# Editing a minibinder against a GCN5-related N-acetyltransferase

The target is a GCN5-related N-acetyltransferase from Oscillatoriales.

Target sequence: MGWRFCSLKTFPTLQKEEFDCGEEEINNYLKNLVETADEAGFSRTFLMILEPGDAKVCGFYTLSASTIPVKELPDEYKQPLPFPIPAILIGQFAIDRVWQGQGISRLLLADAYRRICLLFEQEIIGFQAIRVDTRNEEAKAFWLKQGFVPFRKTQRSLFLPVRTVLREL

Starting binder: RRRRIIDDDGLEFEVLRENVVLVQGPNEVFIIQRDPDDDDLFLRMRVPPPSSSGSDDDDDDDDDDVSVFLLLRILFRARRLWNQ

Predicted starting complex, target first:
């Protein structure tokens, strides 16, 4: 048994219709919106697929460009520049219920960090942080455990400096 | 021709063939294979299931945060071996 971590383009036929992470908005995004969003450039979708098998999607996340308003930075993270902080948004991050509670999310997150670090190495686009926006307290707790820091005012949103991830290499 | 490295985390890395690295640790074995044309990965691992304890909130020393970064280091160490 193994896990393939790939972009949406790799598999012309995916088995995603049974995907259920427990959040219907996220389920519907994977089933109905990902191809259009990727093609239009709103985001890039990355999949965790169980192998051997029928290309069943067991987890996914998306990456896109974003920013953090300066006013949302806690005082410890004050920046000298008045501009919004360029960031990479992990816009979706989900594991199928079958695999939840088994530590599999750490594999998916490691893949997300890997791709973000590779993007940083390319030195083509500037960004300083990874951003997430959470829908509920359970999701927020997950990201807090990962060391993400809440926005000062919009507490459902959190960030992690990219250099925190880079230091771990 | 097989390259082997023991890293600072106590893991042994061995290039089995082009684009394929074996990683051996105390409790886990990974086979990591890259696609040579993009950044896609295949990861095969044998990790014992978590111990069933009757309590969801065991106070075991939880190194999962370190485990995400350890996994990240493993992936980048394998990448460096492929690029040699």
């Amino acid at each position: 048994m193994g896990w393939r971590f790939c972009s949406l383009k790799t598999f012309p036929t995916l088995q995603k219709e049974e995907f259920d992470c427990g959040e219907e908005e996220i389920n519907n995004y994977l089933k109905n919106l990902v191809e259009t969003a990727d093609e239009a450039g709103f985001s890039r979708t990355f999949l965790m697929i169980l192998e051997p098998g029928d290309a069943k999607v067991c987890g996914f996340y998306t990456l896109s460009a974003s920013t953090i308003p300066v006013k949302e930075l806690p005082d410890e993270y004050k920046q000298p520049l008045p501009f919004p902080i360029p960031a990479i948004l992990i816009g979706q991050f989900a594991i199928d219920r079958v695999w939840q509670g088994q530590g599999i999310s750490r594999l998916l997150l490691a893949d997300a960090y890997r791709r973000i670090c590779l993007l940083f190495e390319q030195e083509i686009i500037g960004f300083q942080a990874i951003r997430v926006d959470t829908r509920n307290e359970e999701a927020k707790a997950f990201w807090l455990k990962q060391g993400f820091v809440p926005f000062r005012k919009t507490q459902r949103s959190l960030f992690l400096p990219v250099r925190t991830v880079l230091r771990e290499l | 021709r097989r390259r082997r490295i023991i890293d600072d985390d106590g893991l042994e890395f061995e290039v089995l063939r082009e684009n394929v690295v074996l990683v051996q640790g105390p409790n886990e074995v990974f086979i990591i294979q890259r696609d040579p044309d993009d950044d896609d990965l295949f990861l095969r691992m044998r990790v014992p299931p978590p111990s069933s304890s009757g309590s969801d909130d065991d106070d075991d020393d939880d190194d999962d945060d370190v485990s995400v970064f350890l996994l990240l280091r493993i992936l980048f160490r394998a990448r460096r071996l492929w690029n040699q």

Nothing here was measured, and every structure and effect on binding comes from a predictive model.

1. If the binder is given F13Y, F42I, R44V and D57F, it is predicted to bind the target better. Phe42 lay across target Gly2, Trp3, Arg4 and Glu51, while Arg44 only grazed the target. Now Ile42 makes backbone hydrogen bonds with target Phe5, and Val44 with target Trp3. Binder residues 41 and 43 originally held those roles, so the strand seems to have slipped by one residue, perhaps helped by the preference of β-branched side chains for strands. Positions 13 and 57 make no lasting contact. This mutant becomes the parent sequence.

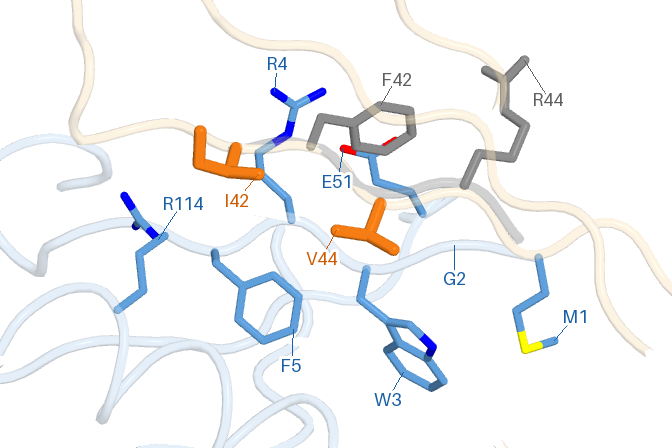
F42I and R44V near target Trp3, Arg4 and Phe5, with old side chains in gray, new ones in orange and target residues in blue. Here and below, any dashes link polar atoms that lie close in one sampled model; the text counts only contacts that most of the models share.

2. Applied to the parent sequence, L41F, V44W, F69I and L72Q are predicted to be strongly detrimental to binding. The binder shifts, Phe41 takes over the pairing with target Phe5, and bulky Trp44 loses the pairing with target Trp3. On the binder's helix, Ile69 no longer reaches target Glu168, and Gln72 gives up target Leu169. Strand and helix are both disturbed, so I cannot single out one edit.

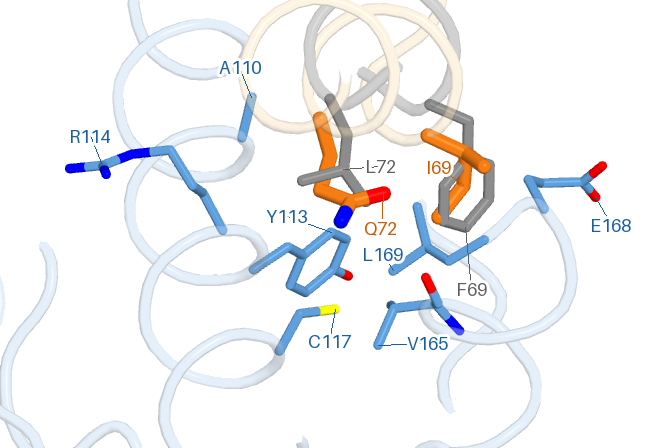
L72Q and F69I near target Tyr113, Arg114, Glu168 and Leu169.

3. Given D38E, M45A, L72H and R79M, the mutant is expected to fall short of the parent sequence. His72 keeps leucine's neighbors and even hydrogen-bonds to the backbone of target Arg114, but binder Phe76 loses contact with target Arg114 and Cys117. A polar ring may sit poorly in this largely nonpolar patch. Met79 also forfeits the salt bridge to target Glu121, Glu38 loses the hydrogen bond to target Thr10, and Ala45 hardly reaches target Met1.

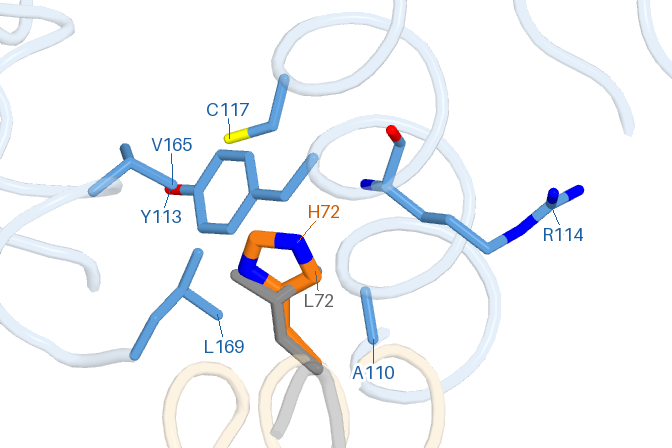
L72H near target Tyr113, Arg114, Cys117 and Leu169.

4. With L41T, V44K, R46P and D65S, the binder is predicted to bind about as well as before. The pose moves, and Thr41 pairs with target Phe5 in place of Ile42. Lys44 and Pro46 lose their backbone bonds to target Trp3 and Met1, and Ser65 loses the salt bridge to target Arg106. Binder Asp35 gains one to target Arg4, but the contacts do not really explain why the losses cost so little. The parent sequence stays.

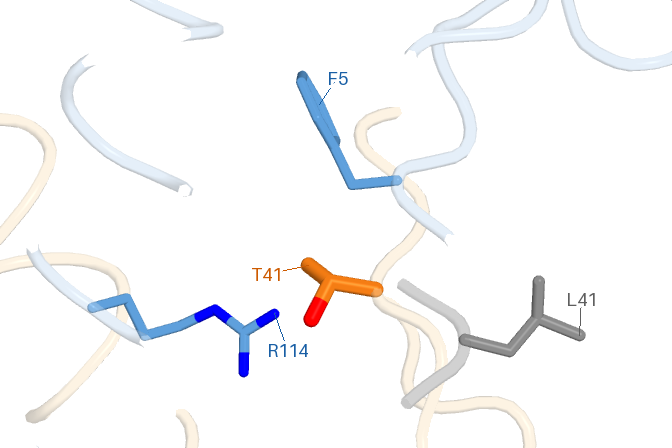
L41T near target Phe5 and Arg114, with the old binder laid onto the new pose.

5. L43F, F69A, L71V and L72Q are predicted to be very harmful to binding. Phe43 adds contact with target Gly2 and Trp3, but Ala69 abandons target Tyr113 and Val165, and Val71 no longer reaches target Arg106. Gln72 hydrogen-bonds to the backbone of target Val165 and leaves Arg114. The helix face has become smaller and more polar, which I suspect is the trouble.

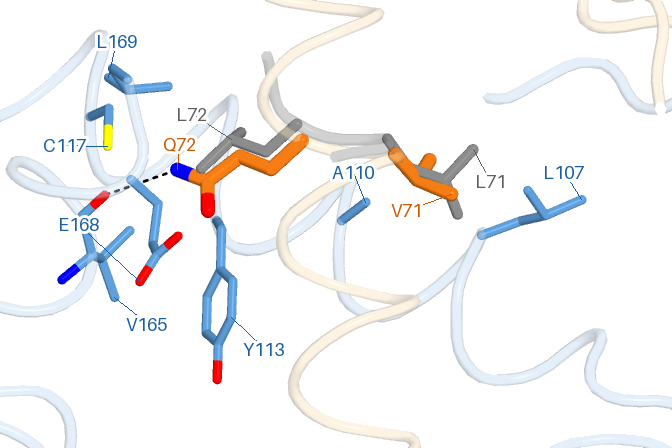
L72Q and L71V near target Leu107, Ala110, Tyr113 and Val165.

6. Given L41A, V44A, R73H and F76M, the mutant is expected to bind less well than the parent sequence. Ala44 preserves the pairing with target Trp3, and Met76 touches the same residues as the phenylalanine did. Ala41 loses target Arg4. The clearest loss is at 73, where arginine gave target Glu168 a salt bridge and a hydrogen bond to its backbone; the shorter, mostly uncharged histidine only brushes it.

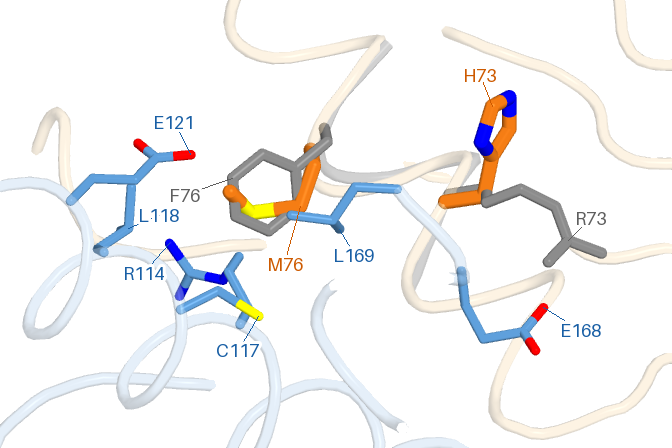
F76M and R73H near target Arg114, Cys117, Glu168 and Leu169.

7. If the binder is given D40T, L41W, L43Y and V68R, it is predicted to bind worse. Trp41 hydrogen-bonds to target Asp111, and it and Tyr43 pair with the target strand. However, Thr40 cannot keep aspartate's salt bridge to target Arg115. Arg68 reaches only target Gln146, leaving the niche valine filled among target Arg106, Leu109, Ala110 and Tyr113, which is probably too tight for a long, charged side chain.

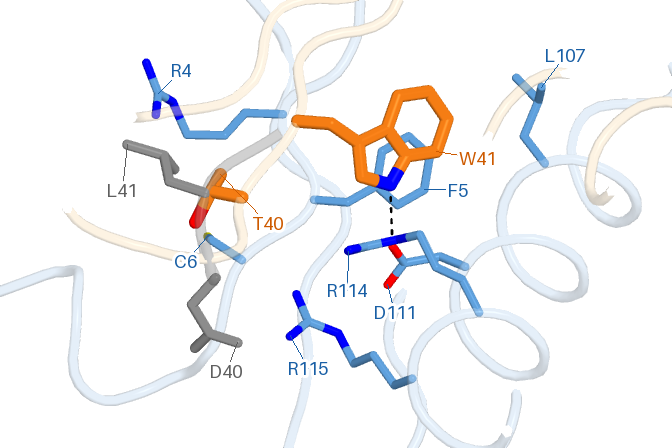
D40T and L41W near target Phe5, Cys6, Asp111 and Arg115.

8. Applied together, Q24T, L71Q, F76M and R79K are predicted to weaken binding. Position 24 stays clear of the target. Gln71 loses target Arg106 and sets an amide against nonpolar target Leu107 and Ala110, a plausible penalty. Met76 drops target Cys117, and Lys79, though still positive, does not form the salt bridge to target Glu121.

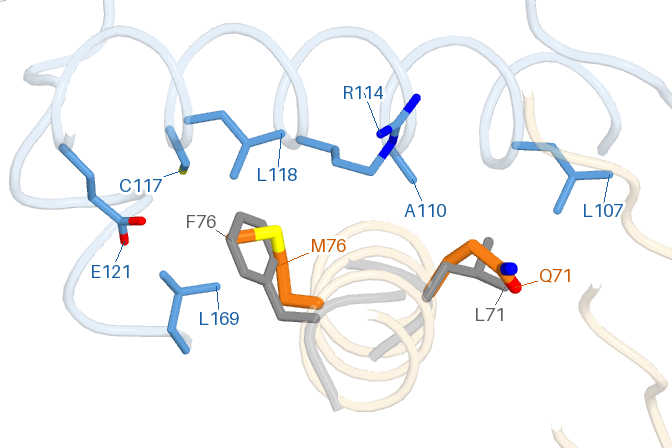
F76M and L71Q near target Leu107, Ala110, Arg114 and Leu118.

9. Given R46F, F69I, L71W and L75V, the mutant is expected to trail the parent sequence. Phe46 loses the backbone bond to target Met1, Ile69 lets go of target Tyr113 and Val165, and Val75 no longer reaches target Ala110. Trp71, for all its size, contacts only target Leu107 and Ala110. The pose shifts and Ile42 comes unpaired, suggesting that the reshaped helix face no longer seats the same way.

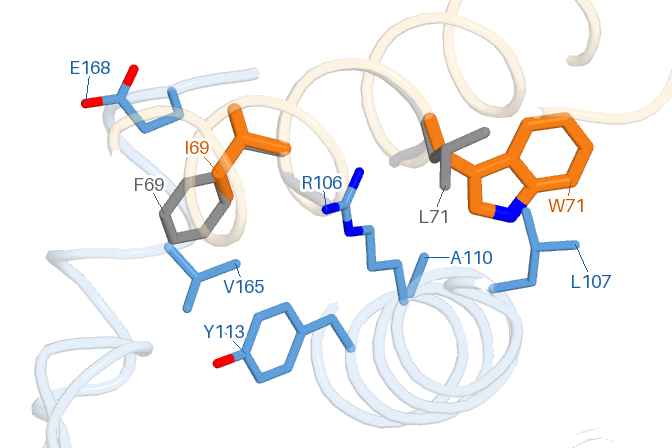
L71W and F69I near target Leu107, Ala110, Tyr113 and Glu168.

10. With D38N, V68D, F69H and R73D, the binder is predicted to bind much worse. Asp68 only skims valine's niche, presumably because a carboxylate is costly to bury there. His69 leaves target Tyr113 and Val165 for target Arg167. Asp73, its charge reversed, also turns to that arginine and away from target Glu168. Asn38 loses the hydrogen bond to target Thr10, and the whole binder moves.

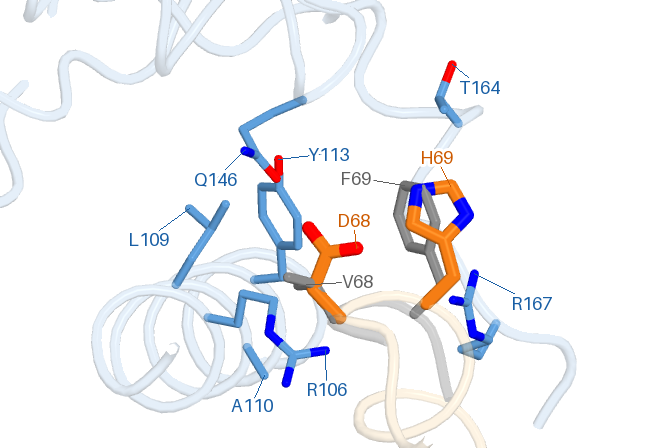
V68D and F69H near target Leu109, Tyr113 and Arg167.

11. F69L, L72Y, R73I and L75Q are predicted to be severely detrimental. The mutant cannot be placed reliably on the target, so there are no new contacts to read. In the parent sequence these positions cover target Ala110, Tyr113, Arg114 and Val165 and supply the charge opposite target Glu168. Crowding at 72, lost charge at 73 and polarity at 75 are all possible causes.

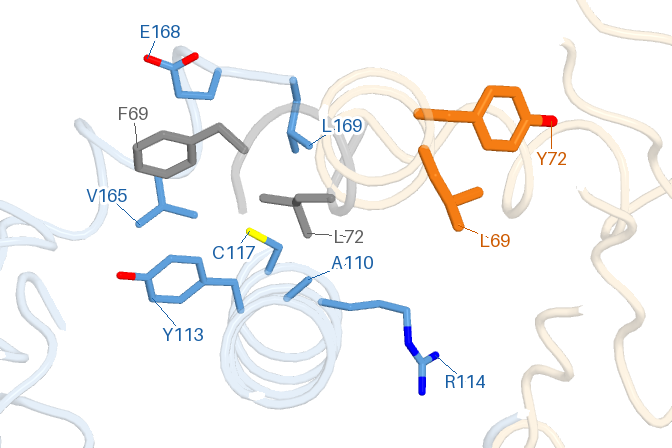
L72Y and F69L near target Tyr113, Arg114 and Val165, with the mutant laid onto the earlier design's pose.

12. Given L43Q, F69Y, L72F and R73Y, the mutant is expected to fall far below the parent sequence. Again no dependable pose emerges. Gln43 replaces a leucine that rested against target Glu51. As in the previous mutant, an aromatic ring replaces Leu72 and the Arg73 salt bridge becomes impossible, though the two effects cannot be separated.

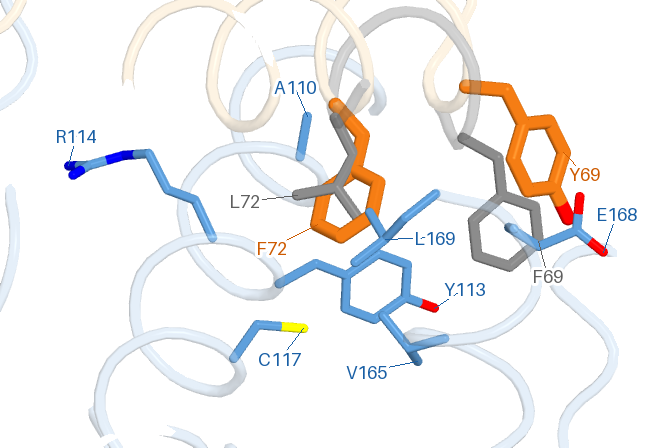
L72F and F69Y near target Tyr113, Arg114, Val165 and Leu169.

13. If the binder is given L41D, V68T, F69L and F76M, it is predicted to bind better. Where Leu41 touched target Arg4, Asp41 hydrogen-bonds to target Thr10 and takes over the salt bridge to target Arg115 from binder Asp40. Thr68, shaped much like valine, stays against target Leu109, Ala110 and Tyr113 and adds a hydrogen bond to target Gln146. Leu69 holds target Tyr113 and reaches Thr164, while Met76 keeps target Arg114 and Cys117. The new polar contacts are a reasonable explanation, but no edit is isolated. The F69L and F76M edits also appeared in poorer mutants, so they may simply be tolerated. This is the new parent sequence.

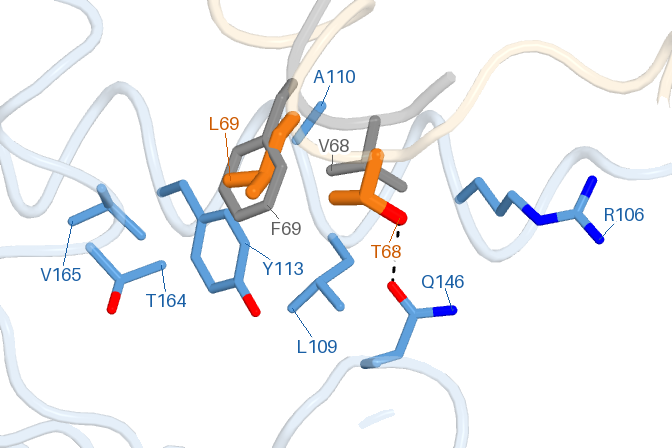
V68T and F69L near target Leu109, Tyr113, Gln146 and Thr164.

14. Applied to this new parent, D35E, D38E, R73H and M76H are predicted to be detrimental. Glu35 preserves the salt bridge to target Arg4, and Glu38 loses only a marginal contact with target Thr10. His73 hydrogen-bonds to the backbone of target Glu168 but gives up the salt bridge, and His76 leaves target Arg114 and Cys117 for Leu169. The histidines seem the likelier cause.

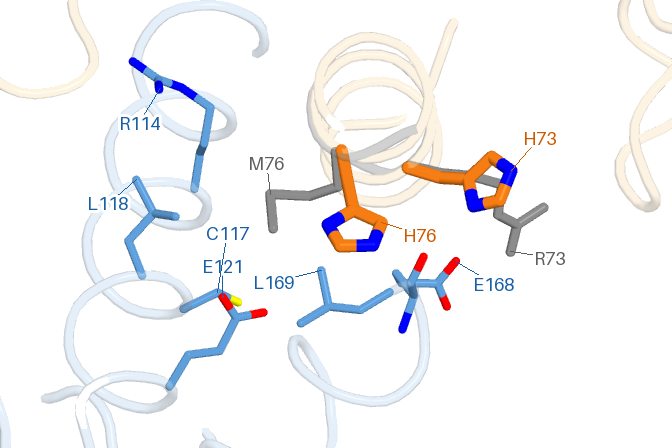
M76H and R73H near target Arg114, Cys117, Glu168 and Leu169.

15. Given L43F, R46P, P50A and D64A, the mutant is expected to roughly equal the parent sequence. Phe43 covers target Gly2, Trp3, Arg4 and Glu51 just as leucine did, and positions 46, 50 and 64 have little or no contact before or after. Binder Asp65 loses its salt bridge to target Arg106 without evident cost. The parent sequence is kept.

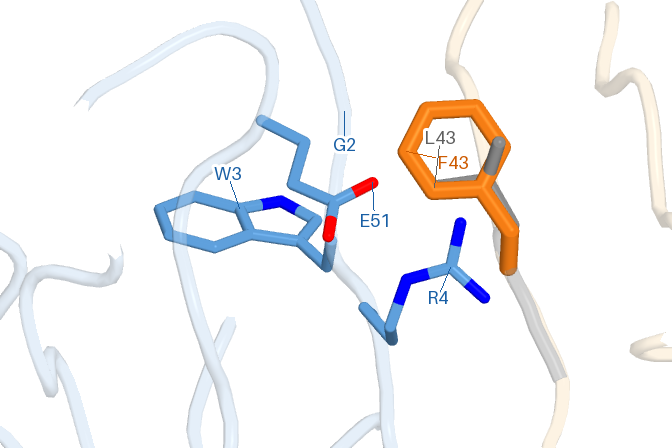
L43F near target Gly2, Trp3, Arg4 and Glu51.

The best design overall is mutant 13, which carries F13Y, L41D, F42I, R44V, D57F, V68T, F69L and F76M. It has a confidently modelled interface and is predicted to bind better than the starting binder.

Final binder: RRRRIIDDDGLEYEVLRENVVLVQGPNEVFIIQRDPDDDDDILVMRVPPPSSSGSDFDDDDDDDDVSTLLLLRILMRARRLWNQ

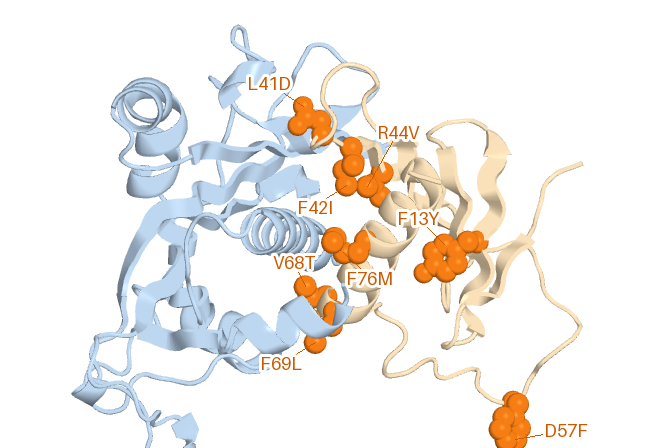
The final complex, with the target in pale blue, the binder in pale orange and the side chains that differ from the start as orange spheres.

The predictions favor a binder that pairs a strand with target Trp3 and Phe5 and lays a helix across target Leu107 to Leu118. On the binder's strand, Ile42 and Val44 suit the pairing, although one mutant lost it without penalty, and 43 accepts leucine or phenylalanine. The preceding loop is best kept acidic, with aspartate at 41 facing target Arg115 and at 35 facing target Arg4.

The binder's helix appears more demanding. The predictions favor a small β-branched residue at 68, leucine or phenylalanine at 69, leucines at 71, 72 and 75, and methionine or phenylalanine at 76. They also favor arginine at 73, opposite target Glu168, and at 79, beside target Leu118. Every mutant that altered 71, 72, 73, 75 or 79 was predicted to bind worse, though always with other edits present. On that evidence, avoid charge at 68, polar or aromatic replacements for those three leucines, trimming the helix's nonpolar face, and removing the positive charge at 73.